Mutating an antibody against a Treponema DUF2442 protein

The target is a DUF2442 domain-containing protein from Treponema.

Target sequence: MNSVWTVKNVKPLNGYRLLLTFEQGVKKIFDMKPYLEYPMYKPLADVSLFNSVCTNGQTAVWNDDIDIAPETLYENGVLYIEN

Starting antibody Fv, with heavy and light chains each numbered sequentially: VH: EVQLVESGAEVKKPGSSVKVSCKASGGTFDKYKMSWVRQAPGQGLEWMGGIMPRYGIANYAQKFQGRVTITADRSTSTVYMELSGLRSEDTAVYYCARLPYGWYSENQALWGRGTLVTVSS VL: QSVLTQPPSASGTPGQRVTISCSGSSSYIRFLDLYWYQQLPGTAPKLLIYRNDLRPSGVPDRFSGSKSGTSASLAISGLRSEDEADYYCATFDVRTDRYVFGGGTKLTVL

Predicted complex (target, then binder):
């Protein structure tokens, strides 16, 4: 298991976005909206469910049963620099 | 810990339908996608379809589109598969299974023992 | 139009290393995770390898998986008579929500 894309923290943002903090401290914003078209992610269109996201120590998980590969979050996330 | 038990073997006539059940016990039922996989005598494994019971979302292999229906009853922890328009080539062992789905559920799979459905005149 | 293709049979003698291949369209094998299942005679399948090369708890390390380009492989080192079984590769396509098995390989231990 690669530690570089381990998700240490995740916060839901407006517009079906995630603020992710990875193992090394890098922060990225990931846009989940395009993924809601995939059958397994369609339940996340419910904002209440989307906002339930947490980390299981390795990646983002919703409702203990919907997750996404941490590599996808890392590779397709946009670097976030807080000022 | 989690166990999957299919309903008993059935003998069916061509043109009829069969509905097989799979009851899950121990652990979380509706957390995982549940699949139906069949295996004709001497043949390989063939995924028929699956369902996310918590959300009621089912999807099917293209070969079975229009003939198979998979449903779940969360109150009884049971998944059903109904196959219509049966032919002799539908004679197979039918398994329910929790197959890898998503990221962390991928390190385990759970299979029932299977149930034989025989289609003969 | 086969998505995952396996040789129908393979063989080896005890102690040998045997490799079973799984190939498919380049876009499938390259971008989707592969799984391997063992099915002993008269039993339900058992997961051997997930996400290309990882072993579930309880699977001996003489079973290994790999993926390169358009092909994936299951390797069995130190072959034993109890390894005589059918072996299936499989994949899950999150875009279509579909699971696919290869045709299976019957391994004979001579």
């Amino acid at each position: 298991m690669n530690s570089v894309w381990t998700v240490k923290n995740v916060k839901p943002l407006n517009g079906y976005r995630l603020l992710l903090t990875f193992e090394q401290g890098v922060k990225k914003i990931f846009d989940m909206k395009p993924y809601l078209e995939y059958p397994m992610y369609k339940p996340l269109a419910d904002v209440s469910l989307f906002n339930s996201v947490c980390t299981n120590g390795q990646t983002a998980v919703w409702n203990d049963d919907i997750d996404i590969a941490p590599e996808t979050l890392y590779e397709n996330g946009v670097l976030y620099i807080e000022n | 810990e989690v166990q999957l038990v299919e309903s008993g073997a059935e003998v069916k006539k061509p043109g009829s339908s069969v509905k097989v059940s799979c009851k899950a016990s121990g652990g979380t039922f509706d957390k995982y996608k549940m699949s139906w996989v069949r295996q004709a005598p001497g043949q390989g494994l063939e995924w028929m379809g699956g369902i996310m019971p918590r959300y009621g979302i089912a999807n099917y292999a293209q070969k079975f589109q229009g003939r198979v229906t998979i449903t779940a009853d969360r109150s009884t922890s049971t998944v059903y598969m109904e196959l219509s328009g049966l032919r002799s080539e539908d004679t197979a062992v039918y398994y329910c299974a929790r197959l890898p789905y998503g990221w962390y559920s991928e390190n385990q799979a759970l299979w029932g023992r299977g149930t034989l459905v025989t289609v003969s005149s | 139009q086969s998505v995952l293709t396996q040789p129908p049979s393979a063989s080896g003698t005890p102690g040998q290393r045997v490799t079973i291949s799984c190939s498919g369209s380049s876009s499938y094998i390259r971008f989707l995770d592969l799984y391997w299942y063992q099915q002993l005679p008269g039993t339900a399948p058992k997961l051997l390898i997930y996400r290309n090369d990882l072993r579930p708890s309880g699977v001996p390390d003489r079973f290994s998986g790999s993926k390169s380009g358009t092909s994936a492989s299951l390797a069995i080192s130190g072959l034993r008579s109890e390894d005589e079984a059918d072996y299936y590769c499989a994949t899950f396509d999150v875009r279509t929500d579909r699971y696919v098995f290869g045709g299976g390989t019957k391994l004979t231990v001579l």

All structures and binding effects here are computed predictions, untested by experiment.

Step 1. Heavy R54 forms a salt bridge with target D65 and hydrogen bonds with target N63, while light D97 rests against target P39. What do heavy R54H and light D97Y do together?

Result: The pair comes out behind in the prediction, so the starting design remains the reference, the best so far. No reliable pose emerges. Mostly neutral histidine probably loses the salt bridge, though either mutation could be responsible.

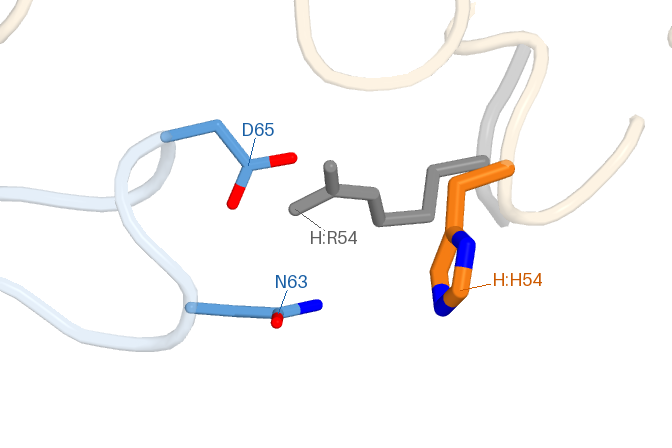
Heavy R54H overlaid on the earlier pose near target N63 and D65, with the old side chain gray, the new orange and target residues blue. Here and below, any dashes link polar atoms that lie close in one sampled model; the description keeps to bonds found in a majority of the models.

Step 2. What if heavy R54W alone replaces that arginine beside target N63 and D65?

Result: The predicted effect is strongly negative, and the new contacts are uncertain. This acidic target loop appears to favor a positive charge over an aromatic ring.

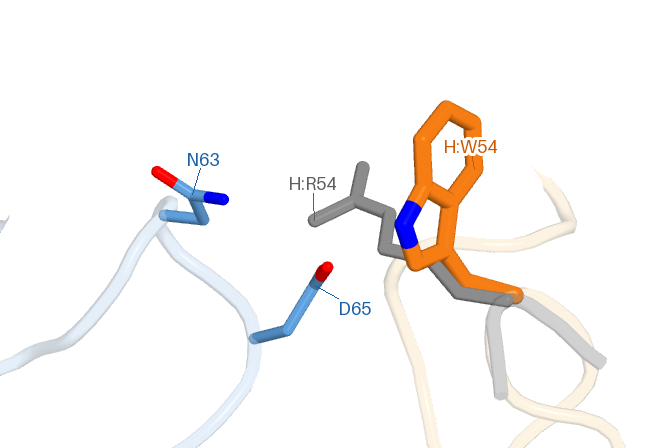
Heavy R54W with target N63 and D65.

Step 3. How does light D97S, in CDR-L3 against target P39, fare?

Result: The modelled interface improves, and this becomes the reference. Serine keeps the P39 contact and adds a hydrogen bond to the backbone of target M40. A small, neutral hydroxyl probably suits this spot better than a carboxylate.

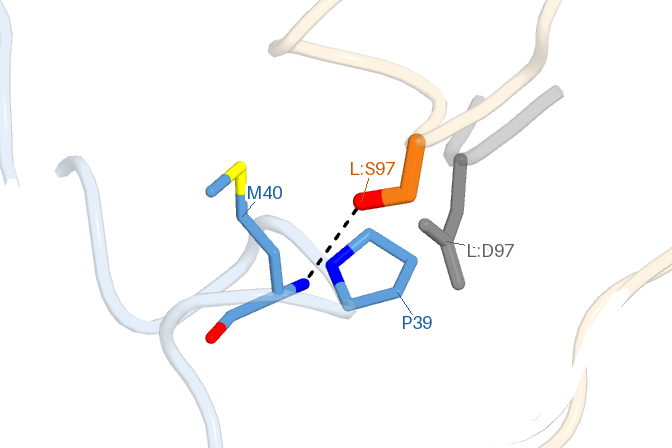
Light D97S with target P39 and M40.

Step 4. Heavy G102, in CDR-H3, grazes target M40 and D67; light R30 and D53 make no lasting target contact. What follows from heavy G102P with light R30A and D53N?

Result: The design is far inferior by the score and has no dependable pose. Proline may distort the loop, but its share cannot be separated from the others.

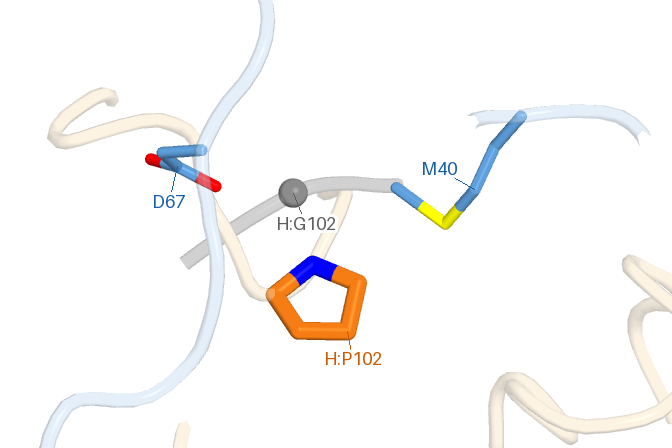
Heavy G102P overlaid on the earlier pose near target M40 and D67.

Step 5. Light F31, in CDR-L1, does not consistently touch the target. What does light F31R do?

Result: It is predicted to diminish binding greatly. The pose is uncertain, and the contacts offer no explanation.

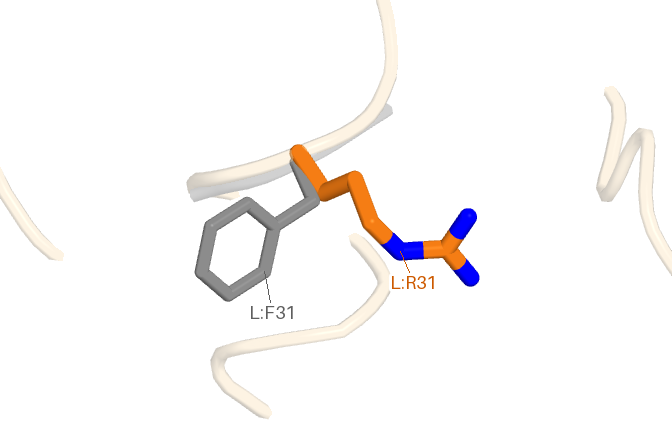
Light F31R overlaid on the earlier pose, with no target residue nearby.

Step 6. Heavy Y104 hydrogen-bonds through its backbone to target D67, and light R51 has no regular target partner. What about heavy Y104F with light R51Q?

Result: The predicted effect is negative, with no trustworthy pose. Phenylalanine could make the same backbone bond, so that contact does not explain the decline.

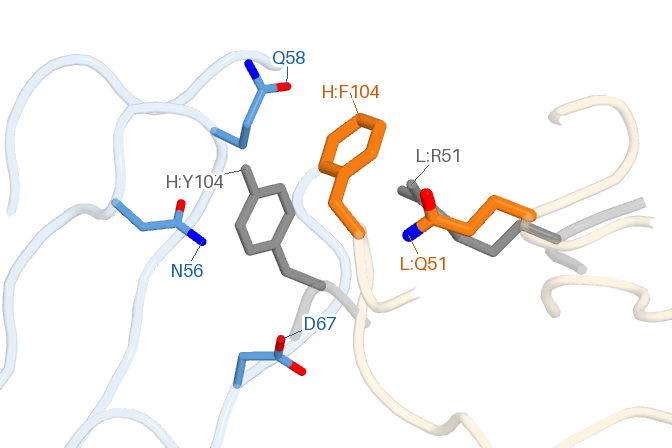
Heavy Y104F and light R51Q with target N56, Q58 and D67.

Step 7. Light S97 touches target P39 and bonds to the M40 backbone. How does light S97K compare?

Result: It comes out far behind in the prediction. Its contacts are unresolved, but lysine is plausibly too long and too charged for serine's place.

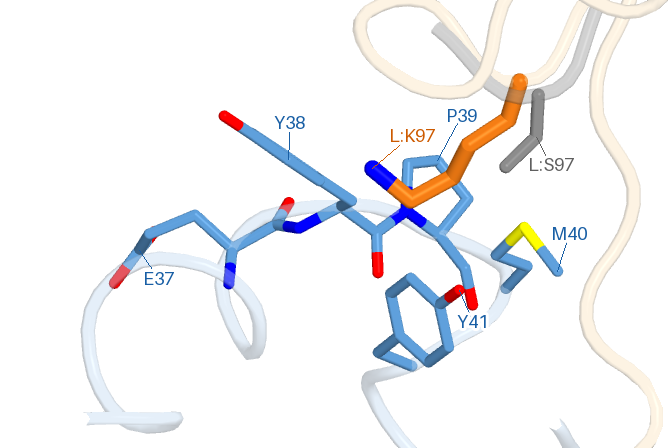
Light S97K overlaid on the earlier pose near target E37 through Y41.

Step 8. Heavy M52 lies against target M40 and I66, heavy I57 against target P43, and light S97 against target P39 and M40. What do heavy M52F, heavy I57T and light S97D do?

Result: The modelled interface deteriorates sharply, leaving no clear pose. Reversing step 3 probably costs the serine's hydrogen bond, and the heavy mutations may also disturb nonpolar packing.

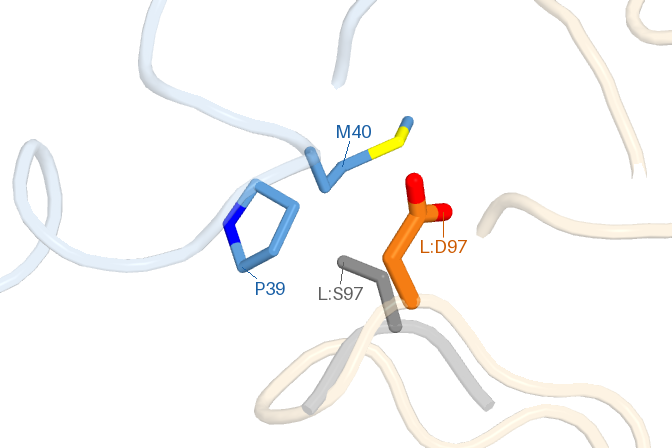
Light S97D with target P39 and M40.

Step 9. Light V94 contacts target M40 and Y41, while heavy G102 brushes target M40 and D67. What comes of heavy G102V with light V94L?

Result: The pair is far inferior by the score and cannot be placed reliably. Valine's branching near the backbone may strain the heavy loop, or leucine may crowd the light site.

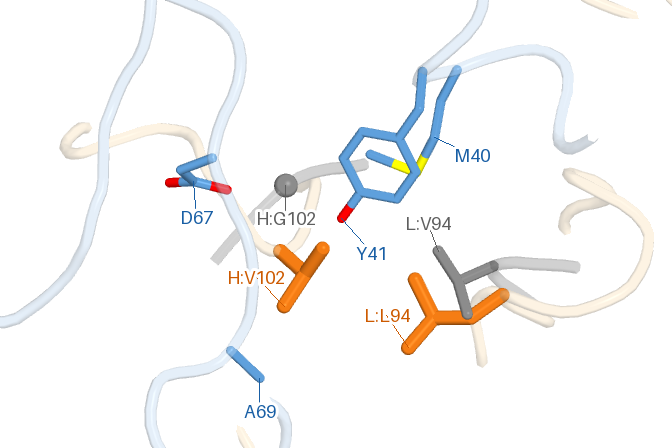
Light V94L and heavy G102V overlaid on the earlier pose near target M40, Y41 and D67.

Step 10. What does heavy G102E alone do at the glycine beside target M40 and D67?

Result: The predicted effect is strongly negative. The pose is unsettled, but repulsion between glutamate and target D67 is a likely cause.

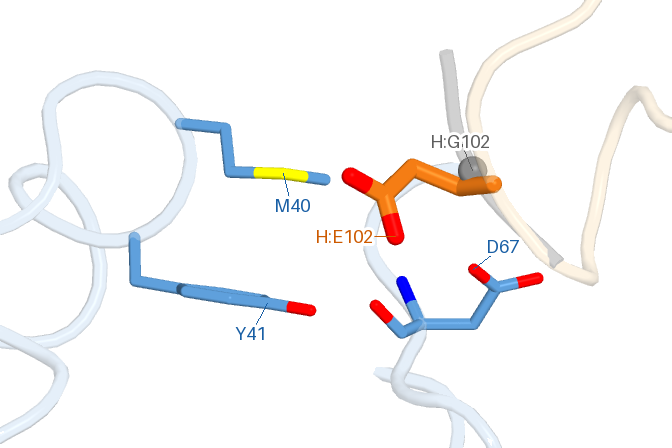
Heavy G102E overlaid on the earlier pose near target M40, Y41 and D67.

Step 11. Light F92 leans on target M40, while light R51 lacks a stable target contact. How do light R51N and F92Y fare?

Result: They come out far behind in the prediction, without a credible pose. A hydroxyl may be unwelcome beside nonpolar M40, although losing light R51, as in step 6, could also matter.

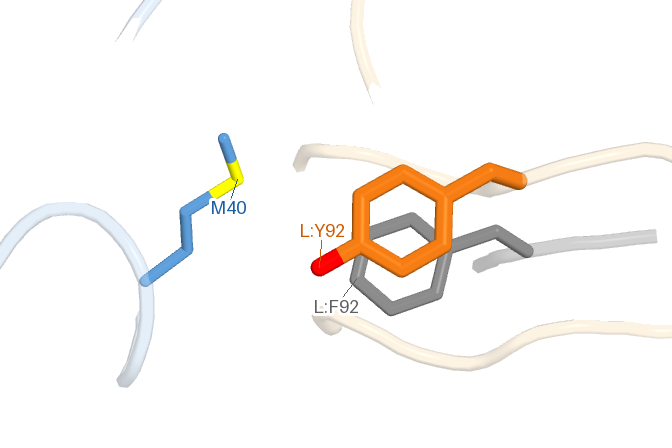
Light F92Y with target M40.

Step 12. Heavy W103 covers target T59, A69 and P70, and its backbone bonds to target D67. What is the effect of heavy W103R?

Result: It is predicted to diminish binding severely. No new contacts can be assigned, but flexible, charged arginine probably cannot replace a broad ring on this largely nonpolar patch.

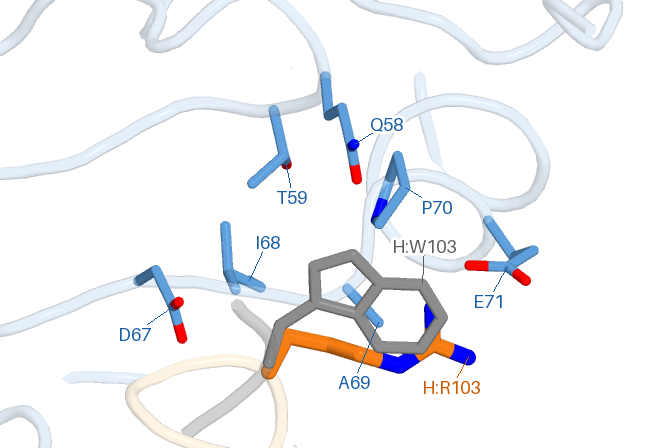
Heavy W103R overlaid on the earlier pose near target T59, D67, A69 and P70.

Step 13. Heavy Y104 has its backbone bond to target D67, and light V94 meets target M40 and Y41. What happens with heavy Y104T and light V94M?

Result: The modelled interface deteriorates greatly, and the pose is in doubt. Threonine may reshape the loop, or methionine may fit valine's place poorly.

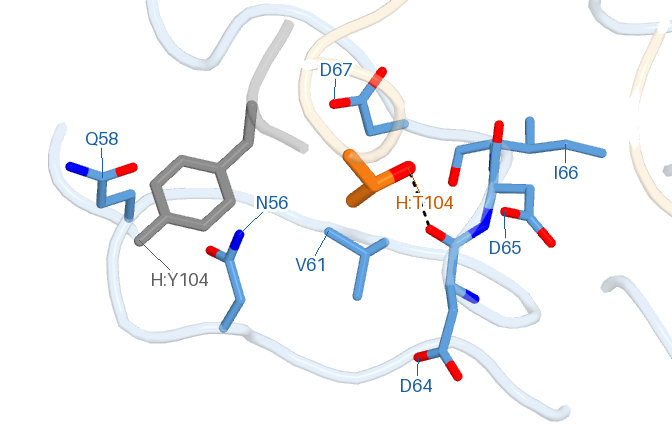
Heavy Y104T with target residues including N56, Q58 and D67.

Step 14. Heavy G102 only skims target M40 and D67, and light F31 and L34 have no persistent target contacts. What do heavy G102L, light F31R and light L34F do together?

Result: The design is far superior by the score and becomes the reference, with all three carried forward. Heavy L102 lies along target D65, I66 and D67, while neither light residue gains a steady contact. Elsewhere, heavy N59 reaches target P39, and heavy K31 leaves target D65. Leucine plausibly fills a gap without proline's rigidity, valine's early branching or glutamate's charge. It is not tested alone, however, and the contacts do not explain why light F31R is tolerated here after step 5.

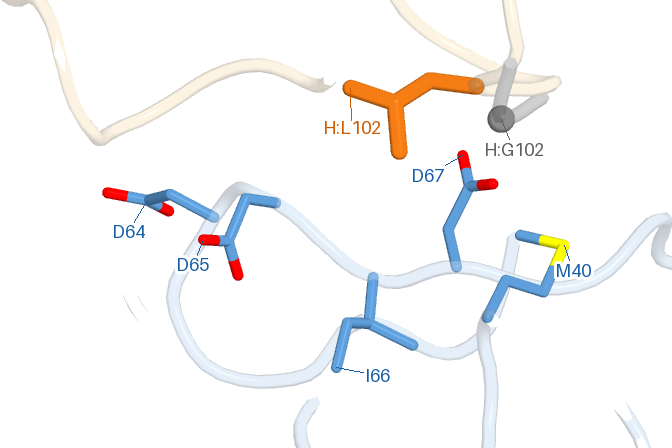
Heavy G102L with target M40 and D64 through D67.

Step 15. Heavy Y101 touches target M40 and D65 and hydrogen-bonds to the D65 backbone; light F92 also touches M40. What about heavy Y101F with light F92L?

Result: The pair is predicted to boost binding and joins the reference. Both new residues contact M40, though heavy F101 gives up D65 and light V94 loses target Y41. Heavy R54 gains a salt bridge with target D64, and light S97 settles against M40. Repacking around the methionine may outweigh the lost hydrogen bond, but neither mutation can be credited alone.

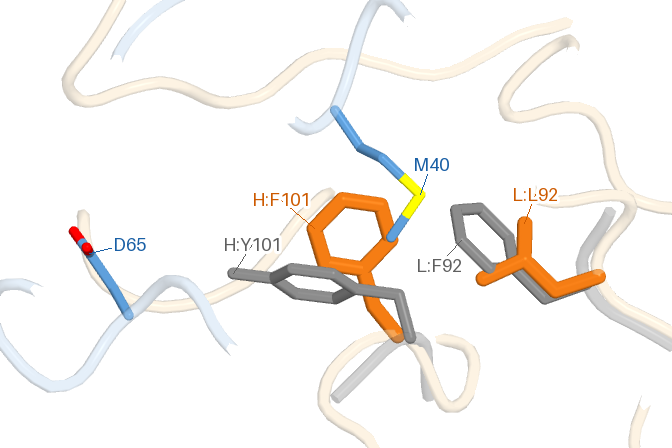
Heavy Y101F and light F92L with target M40 and D65.

Step 16. Heavy I57 contacts target P39 and P43, light L92 target M40, and light V94 target Y38 and M40. How do heavy I57F, light L92M and light V94F fare?

Result: They come out far behind in the prediction. Heavy F57 trades target P43 for K42, light M92 keeps M40, and light F94 adds target Y35 and Y41. Meanwhile heavy M52 loses M40, and heavy R54 loses its salt bridge to target D64. The added rings may push the antibody out of position.

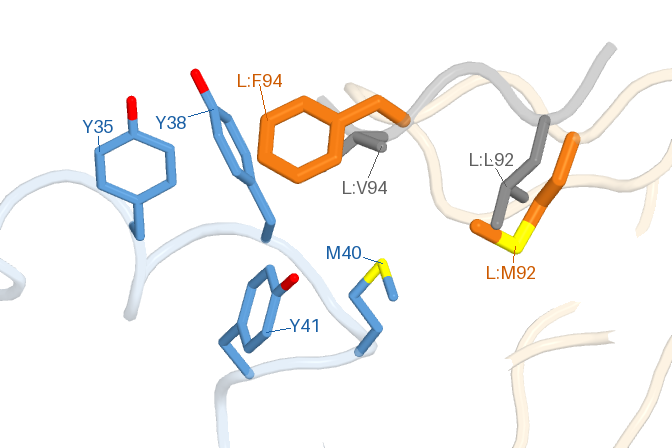
Light V94F and L92M with target Y35, Y38, M40 and Y41.

Step 17. Heavy F101 touches target M40, heavy L102 spans target D65 through D67, and heavy Y104 meets target N56, Q58 and D67. What do heavy F101Y, L102S and Y104Q do?

Result: The predicted effect is strongly negative. Heavy Y101 still touches M40, but S102 scarcely reaches D65 and D67. Heavy Q104 keeps the backbone bond and rests on D67, abandoning N56 and Q58. Lost packing is the likely cause, though the individual shares are unknown.

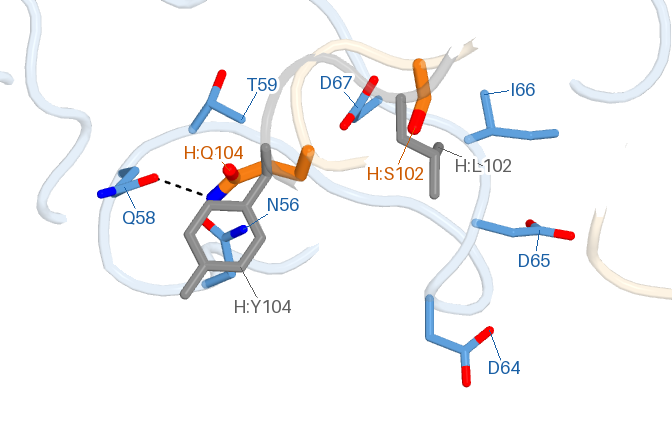
Heavy Y104Q and L102S with target N56, Q58 and D64 through D67.

The best design is the reference from step 15, far ahead of the start in the prediction and with a confidently modelled interface. It carries heavy Y101F and G102L, and light F31R, L34F, F92L and D97S.

Final sequence: VH: EVQLVESGAEVKKPGSSVKVSCKASGGTFDKYKMSWVRQAPGQGLEWMGGIMPRYGIANYAQKFQGRVTITADRSTSTVYMELSGLRSEDTAVYYCARLPFLWYSENQALWGRGTLVTVSS VL: QSVLTQPPSASGTPGQRVTISCSGSSSYIRRLDFYWYQQLPGTAPKLLIYRNDLRPSGVPDRFSGSKSGTSASLAISGLRSEDEADYYCATLDVRTSRYVFGGGTKLTVL

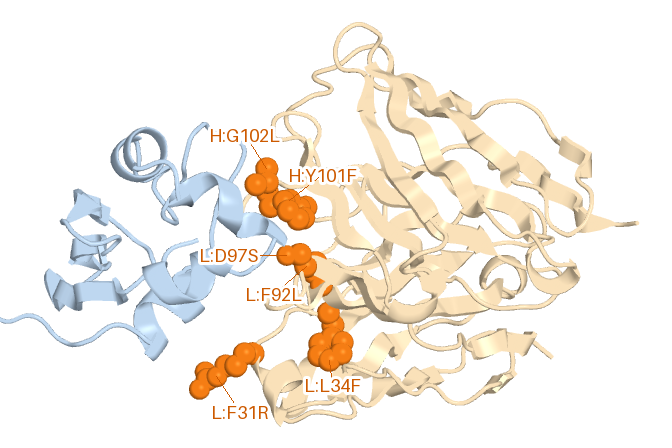
The final complex, with the target pale blue, the antibody pale orange and side chains changed from the start as orange spheres.

The predictions favor a binder that surrounds target M40 with nonpolar side chains, here heavy M52 and F101 and light L92 and V94, while a small hydroxyl at light 97 bonds to its backbone. At the acidic target loop, they favor arginine at heavy 54 for D64 and D65, with heavy Y55 supplying hydrogen bonds to N63 and D65. In heavy CDR-H3, they favor leucine at 102, tryptophan at 103 over target T59, A69 and P70, and tyrosine at 104, with the last two bonding through their backbones to target D67.

They disfavor losing the charge at heavy 54, an acid at heavy 102, arginine at heavy 103 and either charge at light 97. Side chains larger than valine at light 94 also look unfavorable, although this rests on combined mutations, as do the preferences for heavy F101, L102 and Y104 and light L92.